# Substitutions in a minibinder against Protein CEBPZOS

The target was Protein CEBPZOS from Cucujiformia, possibly a single domain of it: MLIKNPKPAVRKWLKRGAVALFVIEGASFVGSYFLWYRVNTDRDTRKYLYQNYPSVLEAYYKIGETFDSQNQIRQIDLAYWNKES

The starting design was a minibinder of 94 residues: SNAHKDLMSKTSLTTFIAWLNNLIIILRHALGSDSKAVKAFVVKHVKRIVSYGDIIVEWFEADIDELSKENRALLEEVKENLKEIRRLIAEIEQ

Computed backbone of the complex, before any changes:
């Protein structure tokens, strides 16, 4: 919780720190959003995860299936990749 | 020194503007999404981040006499970005 009206000397240092924390939180959010978007829209990215980071791909599928039990992206991907091999 | 203080404030305000612009880009991207879950997630997190931004603006305004003309203009740009963010949130939620 940010102190709303700190003393002037304290406020100077808090402004720098608060902007830095804003950037860290913002960068975390922006990075997460575009990473999710890339994974969600690009089967080749999911294939890369399947081959190199399968636990990350499993987490992505589980999250999607939790939000929508009719989500079939996992099944469609596996069918597609089995056809390629 | 006054030159040092002015540079530090300029750096903070410029950085703040840049990351508010990044949030605006995210909001515009989410506005075009068909997913209600994506829209809700983005709005929730941007609202939280923006509330911290409003407090930081109040802290800069408390010290406005210490800001140069250039830095006062940057502070106004910060406020305009926060206004655009709130406008985009309202558009997503309608």
């Amino acid at each position: 919780m940010l102190i709303k009206n700190p003393k002037p000397a304290v406020r100077k240092w808090l402004k720098r720190g608060a902007v830095a924390l804003f950037v860290i939180e913002g960068a975390s959010f922006v990075g997460s959003y575009f990473l999710w978007y890339r994974v969600n829209t690009d089967r080749d990215t999911r294939k890369y995860l399947y081959q190199n980071y399968p636990s990350v791909l499993e987490a992505y599928y589980k999250i999607g299936e939790t939000f929508d039990s009719q989500n079939q992206i996992r099944q469609i991907d596996l069918a597609y990749w089995n056809k390629e091999s | 020194s006054n030159a040092h203080k002015d540079l530090m404030s300029k750096t903070s305000l410029t950085t703040f503007i840049a990351w508010l612009n990044n949030l605006i880009i995210i909001l515009r991207h989410a506005l075009g999404s068909d997913s209600k879950a994506v829209k809700a997630f983005v709005v929730k997190h941007v609202k939280r981040i923006v509330s911290y931004g409003d407090i930081i603006v109040e802290w800069f305004e408390a010290d406005i006499d210490e800001l140069s003309k250039e830095n006062r203009a940057l502070l106004e740009e910060v406020k305009e970005n926060l206004k655009e963010i709130r406008r985009l949130i309202a558009e997503i939620e309608q």

The site was a helical, mostly hydrophobic surface running from Arg11 to Tyr37 of the target and also taking in Phe67. Arg11 and Lys15 lay at one end, the acidic Glu25 sat between Phe22 and Phe29, and Tyr33, Phe34 and Tyr37 made the other end aromatic.

All structures and binding changes here were computed by a model, not measured. Each mutant was made from, and compared with, the best design so far, called the incumbent.

## Isoleucine 26 to phenylalanine

Introducing isoleucine 26 to phenylalanine in the binder's first helix gave a decline in predicted binding. Neither design could be placed reliably on the target, so no contact explained the cost of the larger ring. The starting design remained the incumbent.

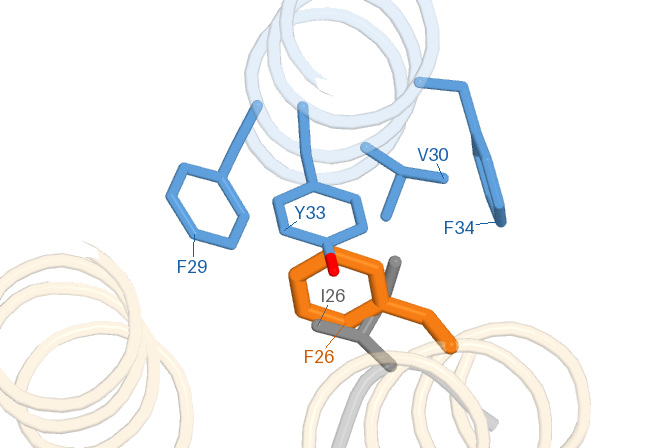
Isoleucine 26 to phenylalanine, with the old side chain in gray, the new in orange, and target Phe29, Val30, Tyr33 and Phe34 in blue. The close-ups each come from a single predicted structure, whose polar contacts are dashed; the text counts only contacts that most of the models share.

## Isoleucine 49 to leucine

With isoleucine 49 to leucine, in the binder's second helix, predicted affinity rose sharply. The model now settled on a pose, with Leu49 against target Phe22, Glu25, Gly26 and Phe29. The two side chains differ only in branching, so leucine may have fitted more readily in this particular sequence, though there was no reliable earlier pose to compare. This mutant became the incumbent.

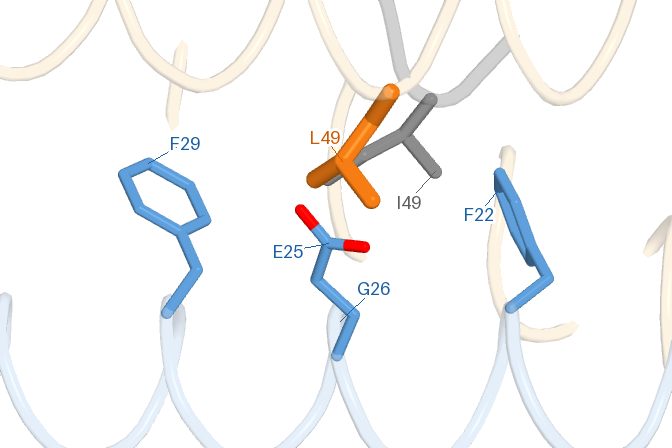
Isoleucine 49 to leucine, beside target Phe22, Glu25, Gly26 and Phe29.

## Tryptophan 19 to isoleucine

The tryptophan 19 to isoleucine mutant showed essentially unchanged binding in the model. From the first helix, either side chain reached target Phe22, Val23, Gly26 and Ala27, while contacts elsewhere came and went. A medium-sized hydrophobic residue apparently covered this patch as well as the large indole. The incumbent stayed.

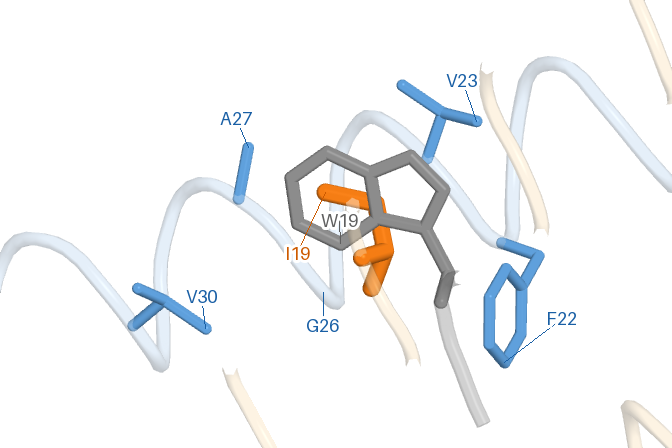
Tryptophan 19 to isoleucine, with target Phe22, Val23, Gly26, Ala27 and Val30.

## Serine 35 to asparagine, histidine 45 to asparagine, leucine 49 to isoleucine

For predicted binding, combining serine 35 to asparagine, histidine 45 to asparagine and leucine 49 to isoleucine was neutral. In the binder's loop, Asn35 only grazed target Trp36, where serine had rested. Asn45 kept the contact with target Phe29, and Ile49 lost the one with Gly26.

Isoleucine was thus compatible with a defined pose in this company, suggesting that leucine's earlier advantage depended on context. The incumbent kept Leu49.

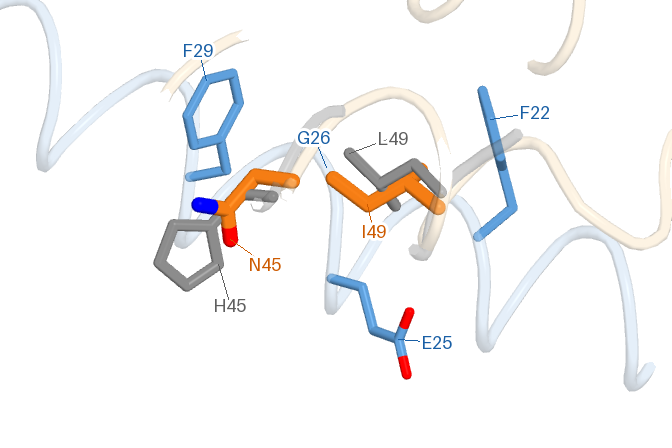
Leucine 49 to isoleucine and histidine 45 to asparagine, with target Phe22, Glu25, Gly26 and Phe29.

## Leucine 23 to tyrosine, isoleucine 26 to arginine, leucine 49 to phenylalanine

Introducing leucine 23 to tyrosine, isoleucine 26 to arginine and leucine 49 to phenylalanine brought a steep decline in predicted binding. All three original residues had met target Phe29, and the mutant had no dependable pose. Crowding around that ring, or a charge on a hydrophobic surface, could have been responsible, but the effects could not be separated. None was kept.

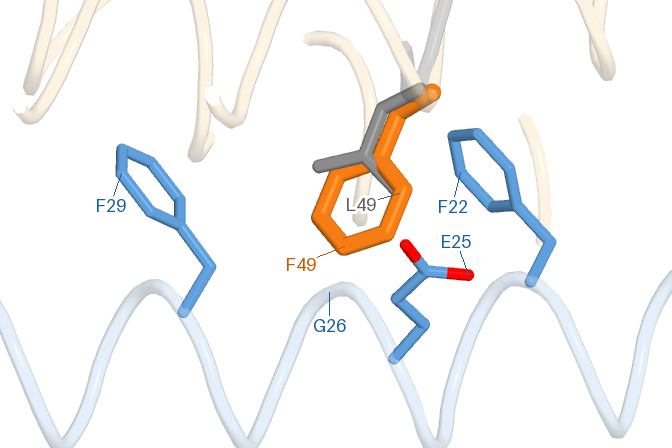
Leucine 49 to phenylalanine, laid onto the earlier pose, with target Phe22, Glu25, Gly26 and Phe29.

## Tryptophan 59 to glycine

With tryptophan 59 to glycine, computed affinity went up. The second-helix tryptophan had lain against target Leu14, Lys15 and Ala18, whereas glycine hardly reached Lys15. The binder shifted, giving up contacts at target Arg16, Val19 and Val23, while its Trp19 and Asn22 gained target Val30 and its Ile25 gained Phe34.

Glycine usually destabilizes a helix, but shedding bulk may have allowed better seating overall. Gly59 was carried forward.

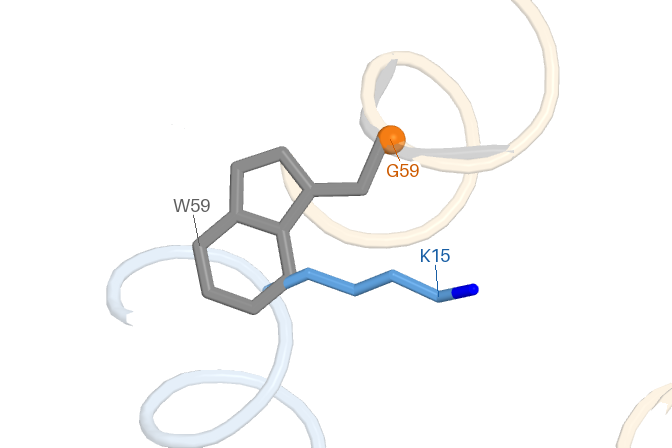
Tryptophan 59 to glycine near target Lys15, with the old binder laid onto the new pose.

## Phenylalanine 16 to glycine, phenylalanine 60 to leucine

The mutant carrying phenylalanine 16 to glycine and phenylalanine 60 to leucine showed poorer predicted binding. Binder position 16 lost its hold on target Phe22, as did binder Ile56, while Leu60 preserved the contact with target Lys15. Thinner packing around Phe22 was a plausible cause, although neither substitution was tested alone. Both were dropped.

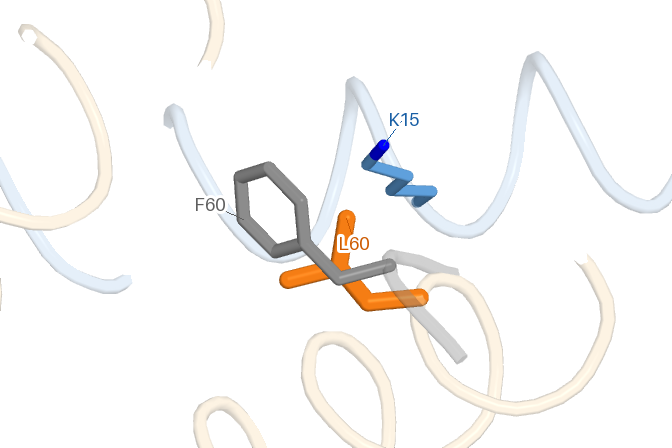
Phenylalanine 60 to leucine, beside target Lys15.

## Leucine 20 to serine

For modelled binding, leucine 20 to serine was neutral. Leucine had pressed against target Phe22 from the first helix, and the small, polar serine only brushed it. Other contacts moved from target Val30 and Phe34 to Val23, Tyr33 and Trp36. Either Leu20 contributed little or this rearrangement compensated. The incumbent was unchanged.

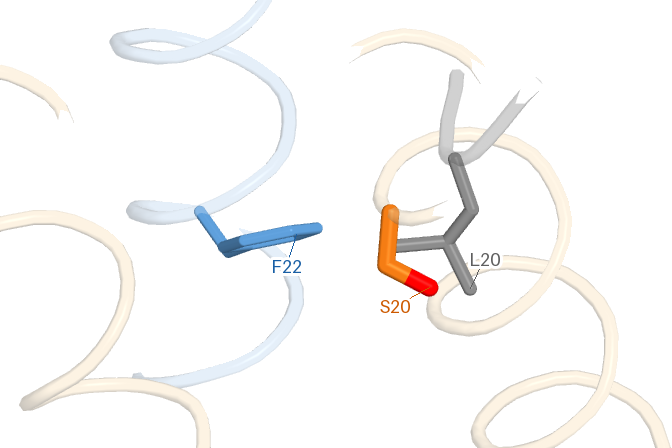
Leucine 20 to serine, beside target Phe22.

## Arginine 48 to tyrosine

Introducing arginine 48 to tyrosine produced a large fall in predicted binding. Arg48, on the second helix, had formed a salt bridge with target Glu25. Tyrosine still touched and hydrogen-bonded to the glutamate, but a neutral hydroxyl was probably a poor replacement for a positive charge. Some packing elsewhere also disappeared, and a new salt bridge from binder Asp63 to target Lys15 did not make up the difference. Arg48 stayed.

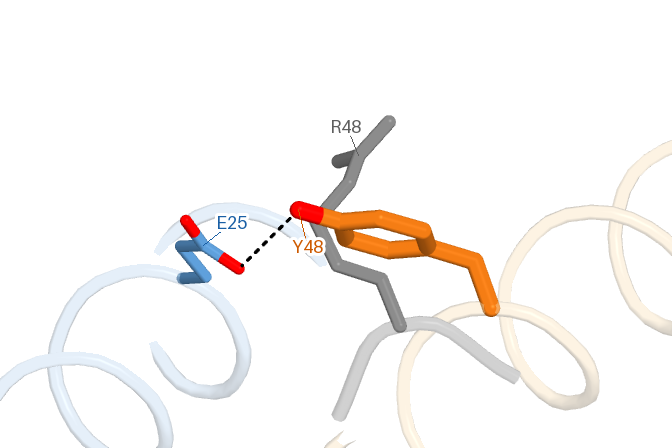
Arginine 48 to tyrosine, beside target Glu25.

## Leucine 23 to tryptophan, isoleucine 26 to methionine, histidine 29 to phenylalanine

With leucine 23 to tryptophan, isoleucine 26 to methionine and histidine 29 to phenylalanine, predicted affinity dropped sharply. The original first-helix residues had covered the target from Phe29 to Tyr37, with binder His29 hydrogen-bonded to Tyr33. The mutant could not be positioned with confidence. Phenylalanine cannot form that bond and tryptophan needs far more room than leucine, so either may have contributed. The set was discarded.

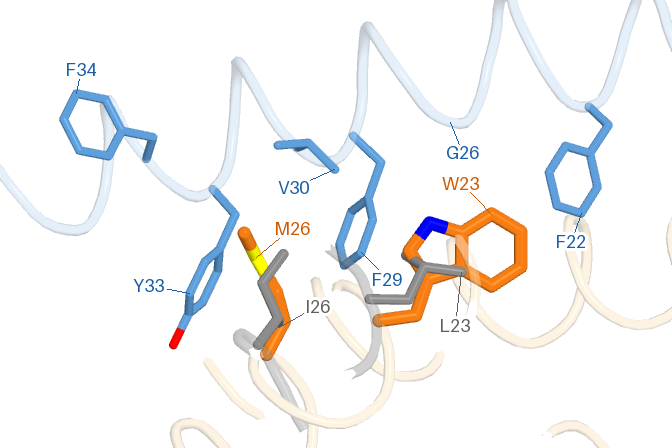
Isoleucine 26 to methionine and leucine 23 to tryptophan, with target Phe22, Gly26, Phe29, Val30, Tyr33 and Phe34.

## Isoleucine 26 to valine, histidine 45 to lysine, glycine 59 to alanine

The mutant with isoleucine 26 to valine, histidine 45 to lysine and glycine 59 to alanine showed about the same predicted binding. Val26, branched like isoleucine, retained target Phe29, Val30, Tyr33 and Phe34. Lys45 still lay against target Phe29, and Ala59 met Lys15 more fully than glycine had. Preserving this packing may explain the tolerance. The incumbent held.

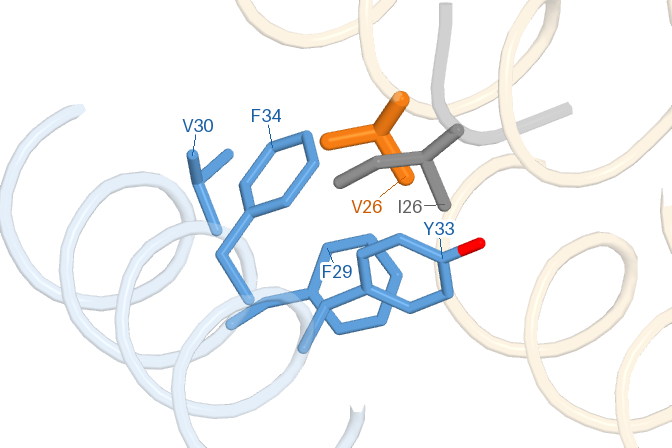
Isoleucine 26 to valine, with target Phe29, Val30, Tyr33 and Phe34.

## Phenylalanine 16 to tyrosine, isoleucine 25 to valine, phenylalanine 41 to asparagine

For computed binding, phenylalanine 16 to tyrosine, isoleucine 25 to valine and phenylalanine 41 to asparagine were together strongly detrimental. Tyr16 and Val25 kept their respective target partners, Phe22 and Phe34. However, binder position 41 lost target Phe29, and binder Ile56 lost Phe22. Reduced hydrophobic cover on those rings was a possible cause, with no single substitution isolated. None was retained.

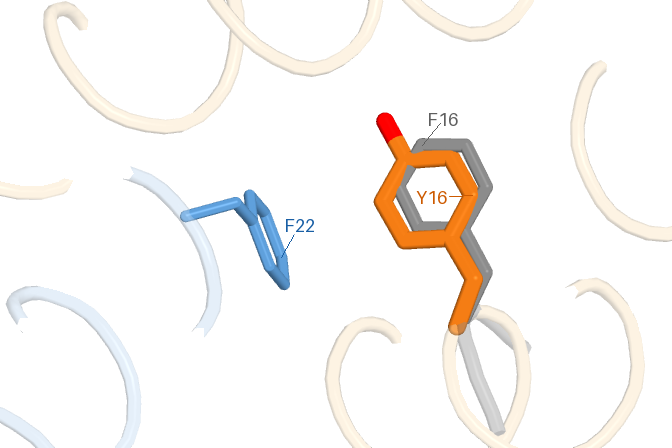
Phenylalanine 16 to tyrosine, beside target Phe22.

## Phenylalanine 60 to tryptophan

Introducing phenylalanine 60 to tryptophan gave no real shift in predicted binding. Either ring rested on target Lys15 from the second helix, presumably along the lysine's hydrocarbon stem. The larger ring found no new partner, and binder Trp19 and Asn22 slipped off target Val30. Phe60 stayed.

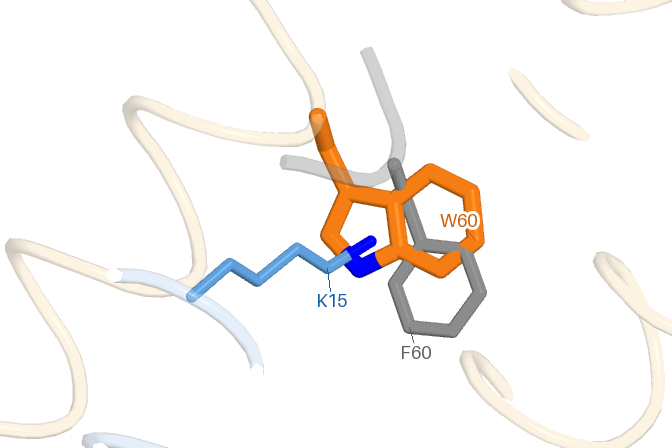
Phenylalanine 60 to tryptophan, beside target Lys15.

## Alanine 30 to glutamine, leucine 49 to isoleucine

With alanine 30 to glutamine and leucine 49 to isoleucine, predicted affinity rose. Ala30, on the first helix, had scarcely reached target Tyr33, whereas the longer glutamine lay against it and formed a hydrogen bond. Ile49 kept target Phe22, Glu25 and Gly26 and added Phe29, which leucine no longer touched in the incumbent. Binder Phe41 moved from target Phe29 to Phe67.

The hydrogen bond and the repacking could each have helped. Both substitutions were carried forward.

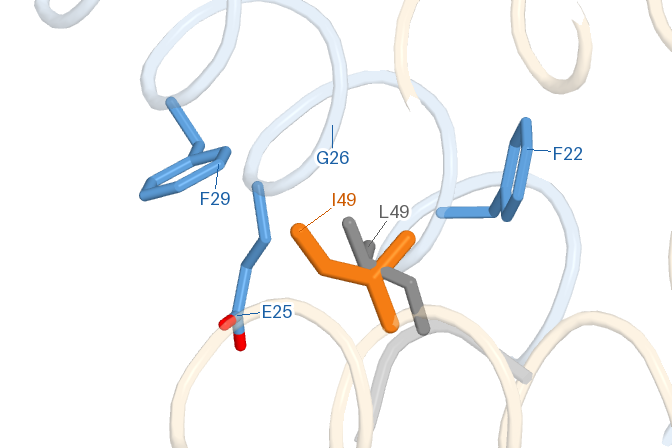
Leucine 49 to isoleucine, with target Phe22, Glu25, Gly26 and Phe29.

## Tryptophan 19 to alanine, valine 38 to tryptophan

The mutant pairing tryptophan 19 to alanine with valine 38 to tryptophan showed weaker modelled binding. Ala19 retained target Phe22 but lost Ala27 and Val30, and binder Leu23 came away from target Phe29. On the second helix, Trp38 added target Phe67 to the existing Trp36 contact. Alanine may have been too short, or the new tryptophan disruptive. Neither was kept.

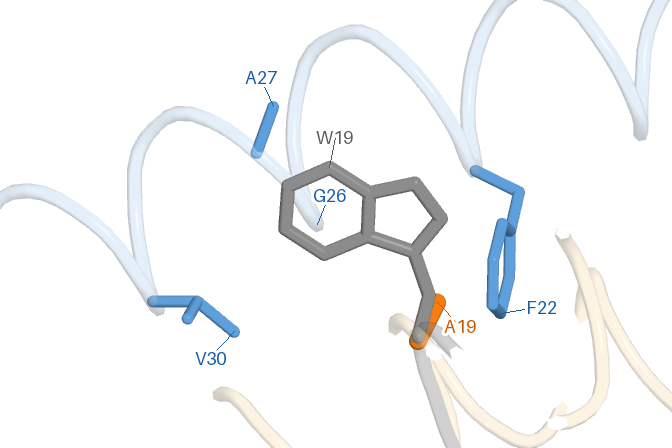
Tryptophan 19 to alanine, with target Phe22, Gly26, Ala27 and Val30.

## Leucine 23 to valine

For predicted binding, leucine 23 to valine was severely detrimental. Leu23 had leaned on target Phe29, and this change alone left the model without a trustworthy pose. Valine is shorter and less favorable in a helix, so reach or helix stability probably mattered in addition to hydrophobicity. Leu23 stayed.

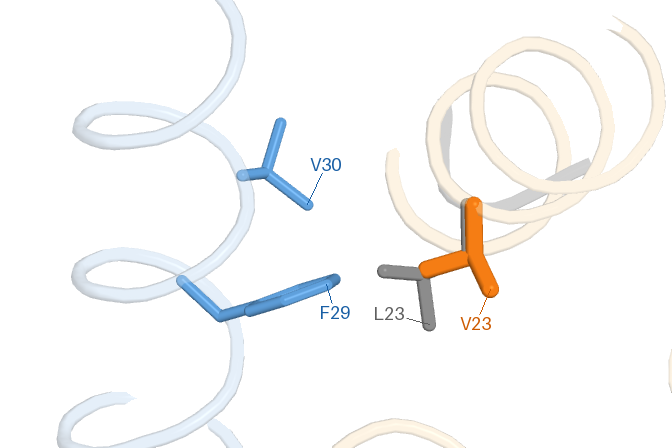
Leucine 23 to valine, beside target Phe29 and Val30.

## Tryptophan 19 to tyrosine

Introducing tryptophan 19 to tyrosine led to a large decline in computed binding. Tyr19 kept target Phe22 and Ala27 but lost Val30, and binder Tyr52 lost target Ala18. These modest changes did not fully explain the drop. Since isoleucine had been tolerated here, the polar hydroxyl may have been ill suited to the hydrophobic patch. The incumbent remained.

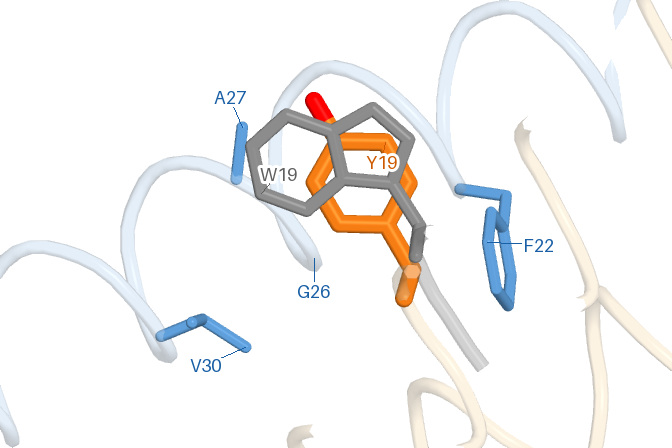
Tryptophan 19 to tyrosine, with target Phe22, Gly26, Ala27 and Val30.

## Serine 12 to threonine, phenylalanine 16 to valine, tryptophan 19 to leucine

With serine 12 to threonine, phenylalanine 16 to valine and tryptophan 19 to leucine, predicted affinity went up. Thr12, with its extra methyl group, reached target Val19, where serine had made no lasting contact. Val16 still met target Phe22, and Leu19 kept Phe22 and Ala27 while trading Val30 for Val23. Binder Val46 lost target Phe29.

Compact side chains on successive turns of the first helix may have matched this surface better, but the credit belonged to the group. This mutant became the incumbent.

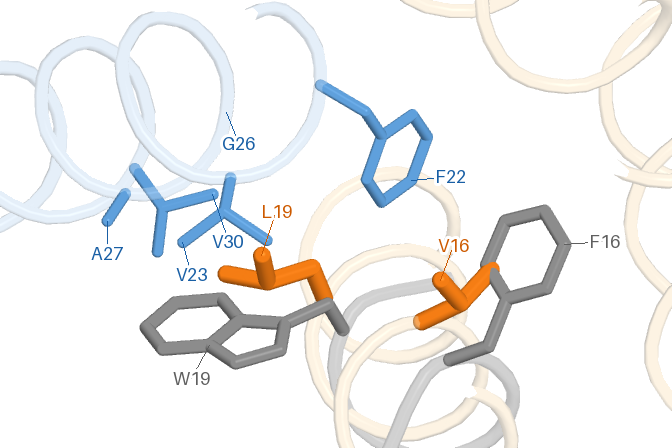
Tryptophan 19 to leucine and phenylalanine 16 to valine, with target Phe22, Val23, Gly26, Ala27 and Val30.

## The final design and the target's preferences

That last mutant was the best overall, with far better predicted binding than the start and a confidently modelled interface. It carried serine 12 to threonine, phenylalanine 16 to valine, tryptophan 19 to leucine, alanine 30 to glutamine and tryptophan 59 to glycine. Position 49 had returned to isoleucine.

Its sequence was: SNAHKDLMSKTTLTTVIALLNNLIIILRHQLGSDSKAVKAFVVKHVKRIVSYGDIIVEGFEADIDELSKENRALLEEVKENLKEIRRLIAEIEQ

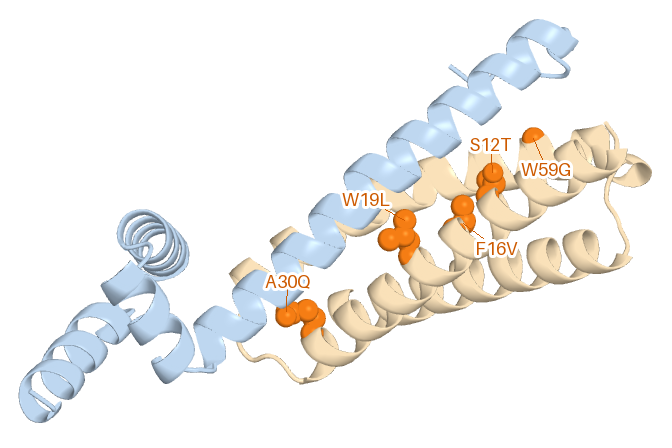
The final complex, with the target in pale blue, the binder in pale orange, and side chains that differ from the start as orange spheres.

The predictions favored two binder helices laying hydrophobic side chains around target Phe22 and Phe29. Binder position 23 was best served by leucine, position 26 accepted isoleucine or valine, and position 49 took leucine or isoleucine depending on context. Position 19 accommodated leucine, isoleucine or tryptophan. Binder Val16, Tyr52 and Ile56 also enclosed target Phe22, while Phe41 met Phe67.

Around this core, the predictions favored matched polar partners, most clearly a positive binder Arg48 opposite target Glu25. In the final model, binder Tyr52 hydrogen-bonded to target Glu25, His29 to Tyr33 and Tyr37, and Gln30 to Tyr33, while binder Asp63 paired with target Arg11.

The model preferred a small residue to tryptophan at binder position 59, and strongly disfavored valine at 23 and tyrosine at 19 or 48. Less certainly, because the evidence came from combined substitutions, it argued against large rings at 23, arginine at 26, and stripping hydrophobic bulk almost entirely from 16, 19 or 41.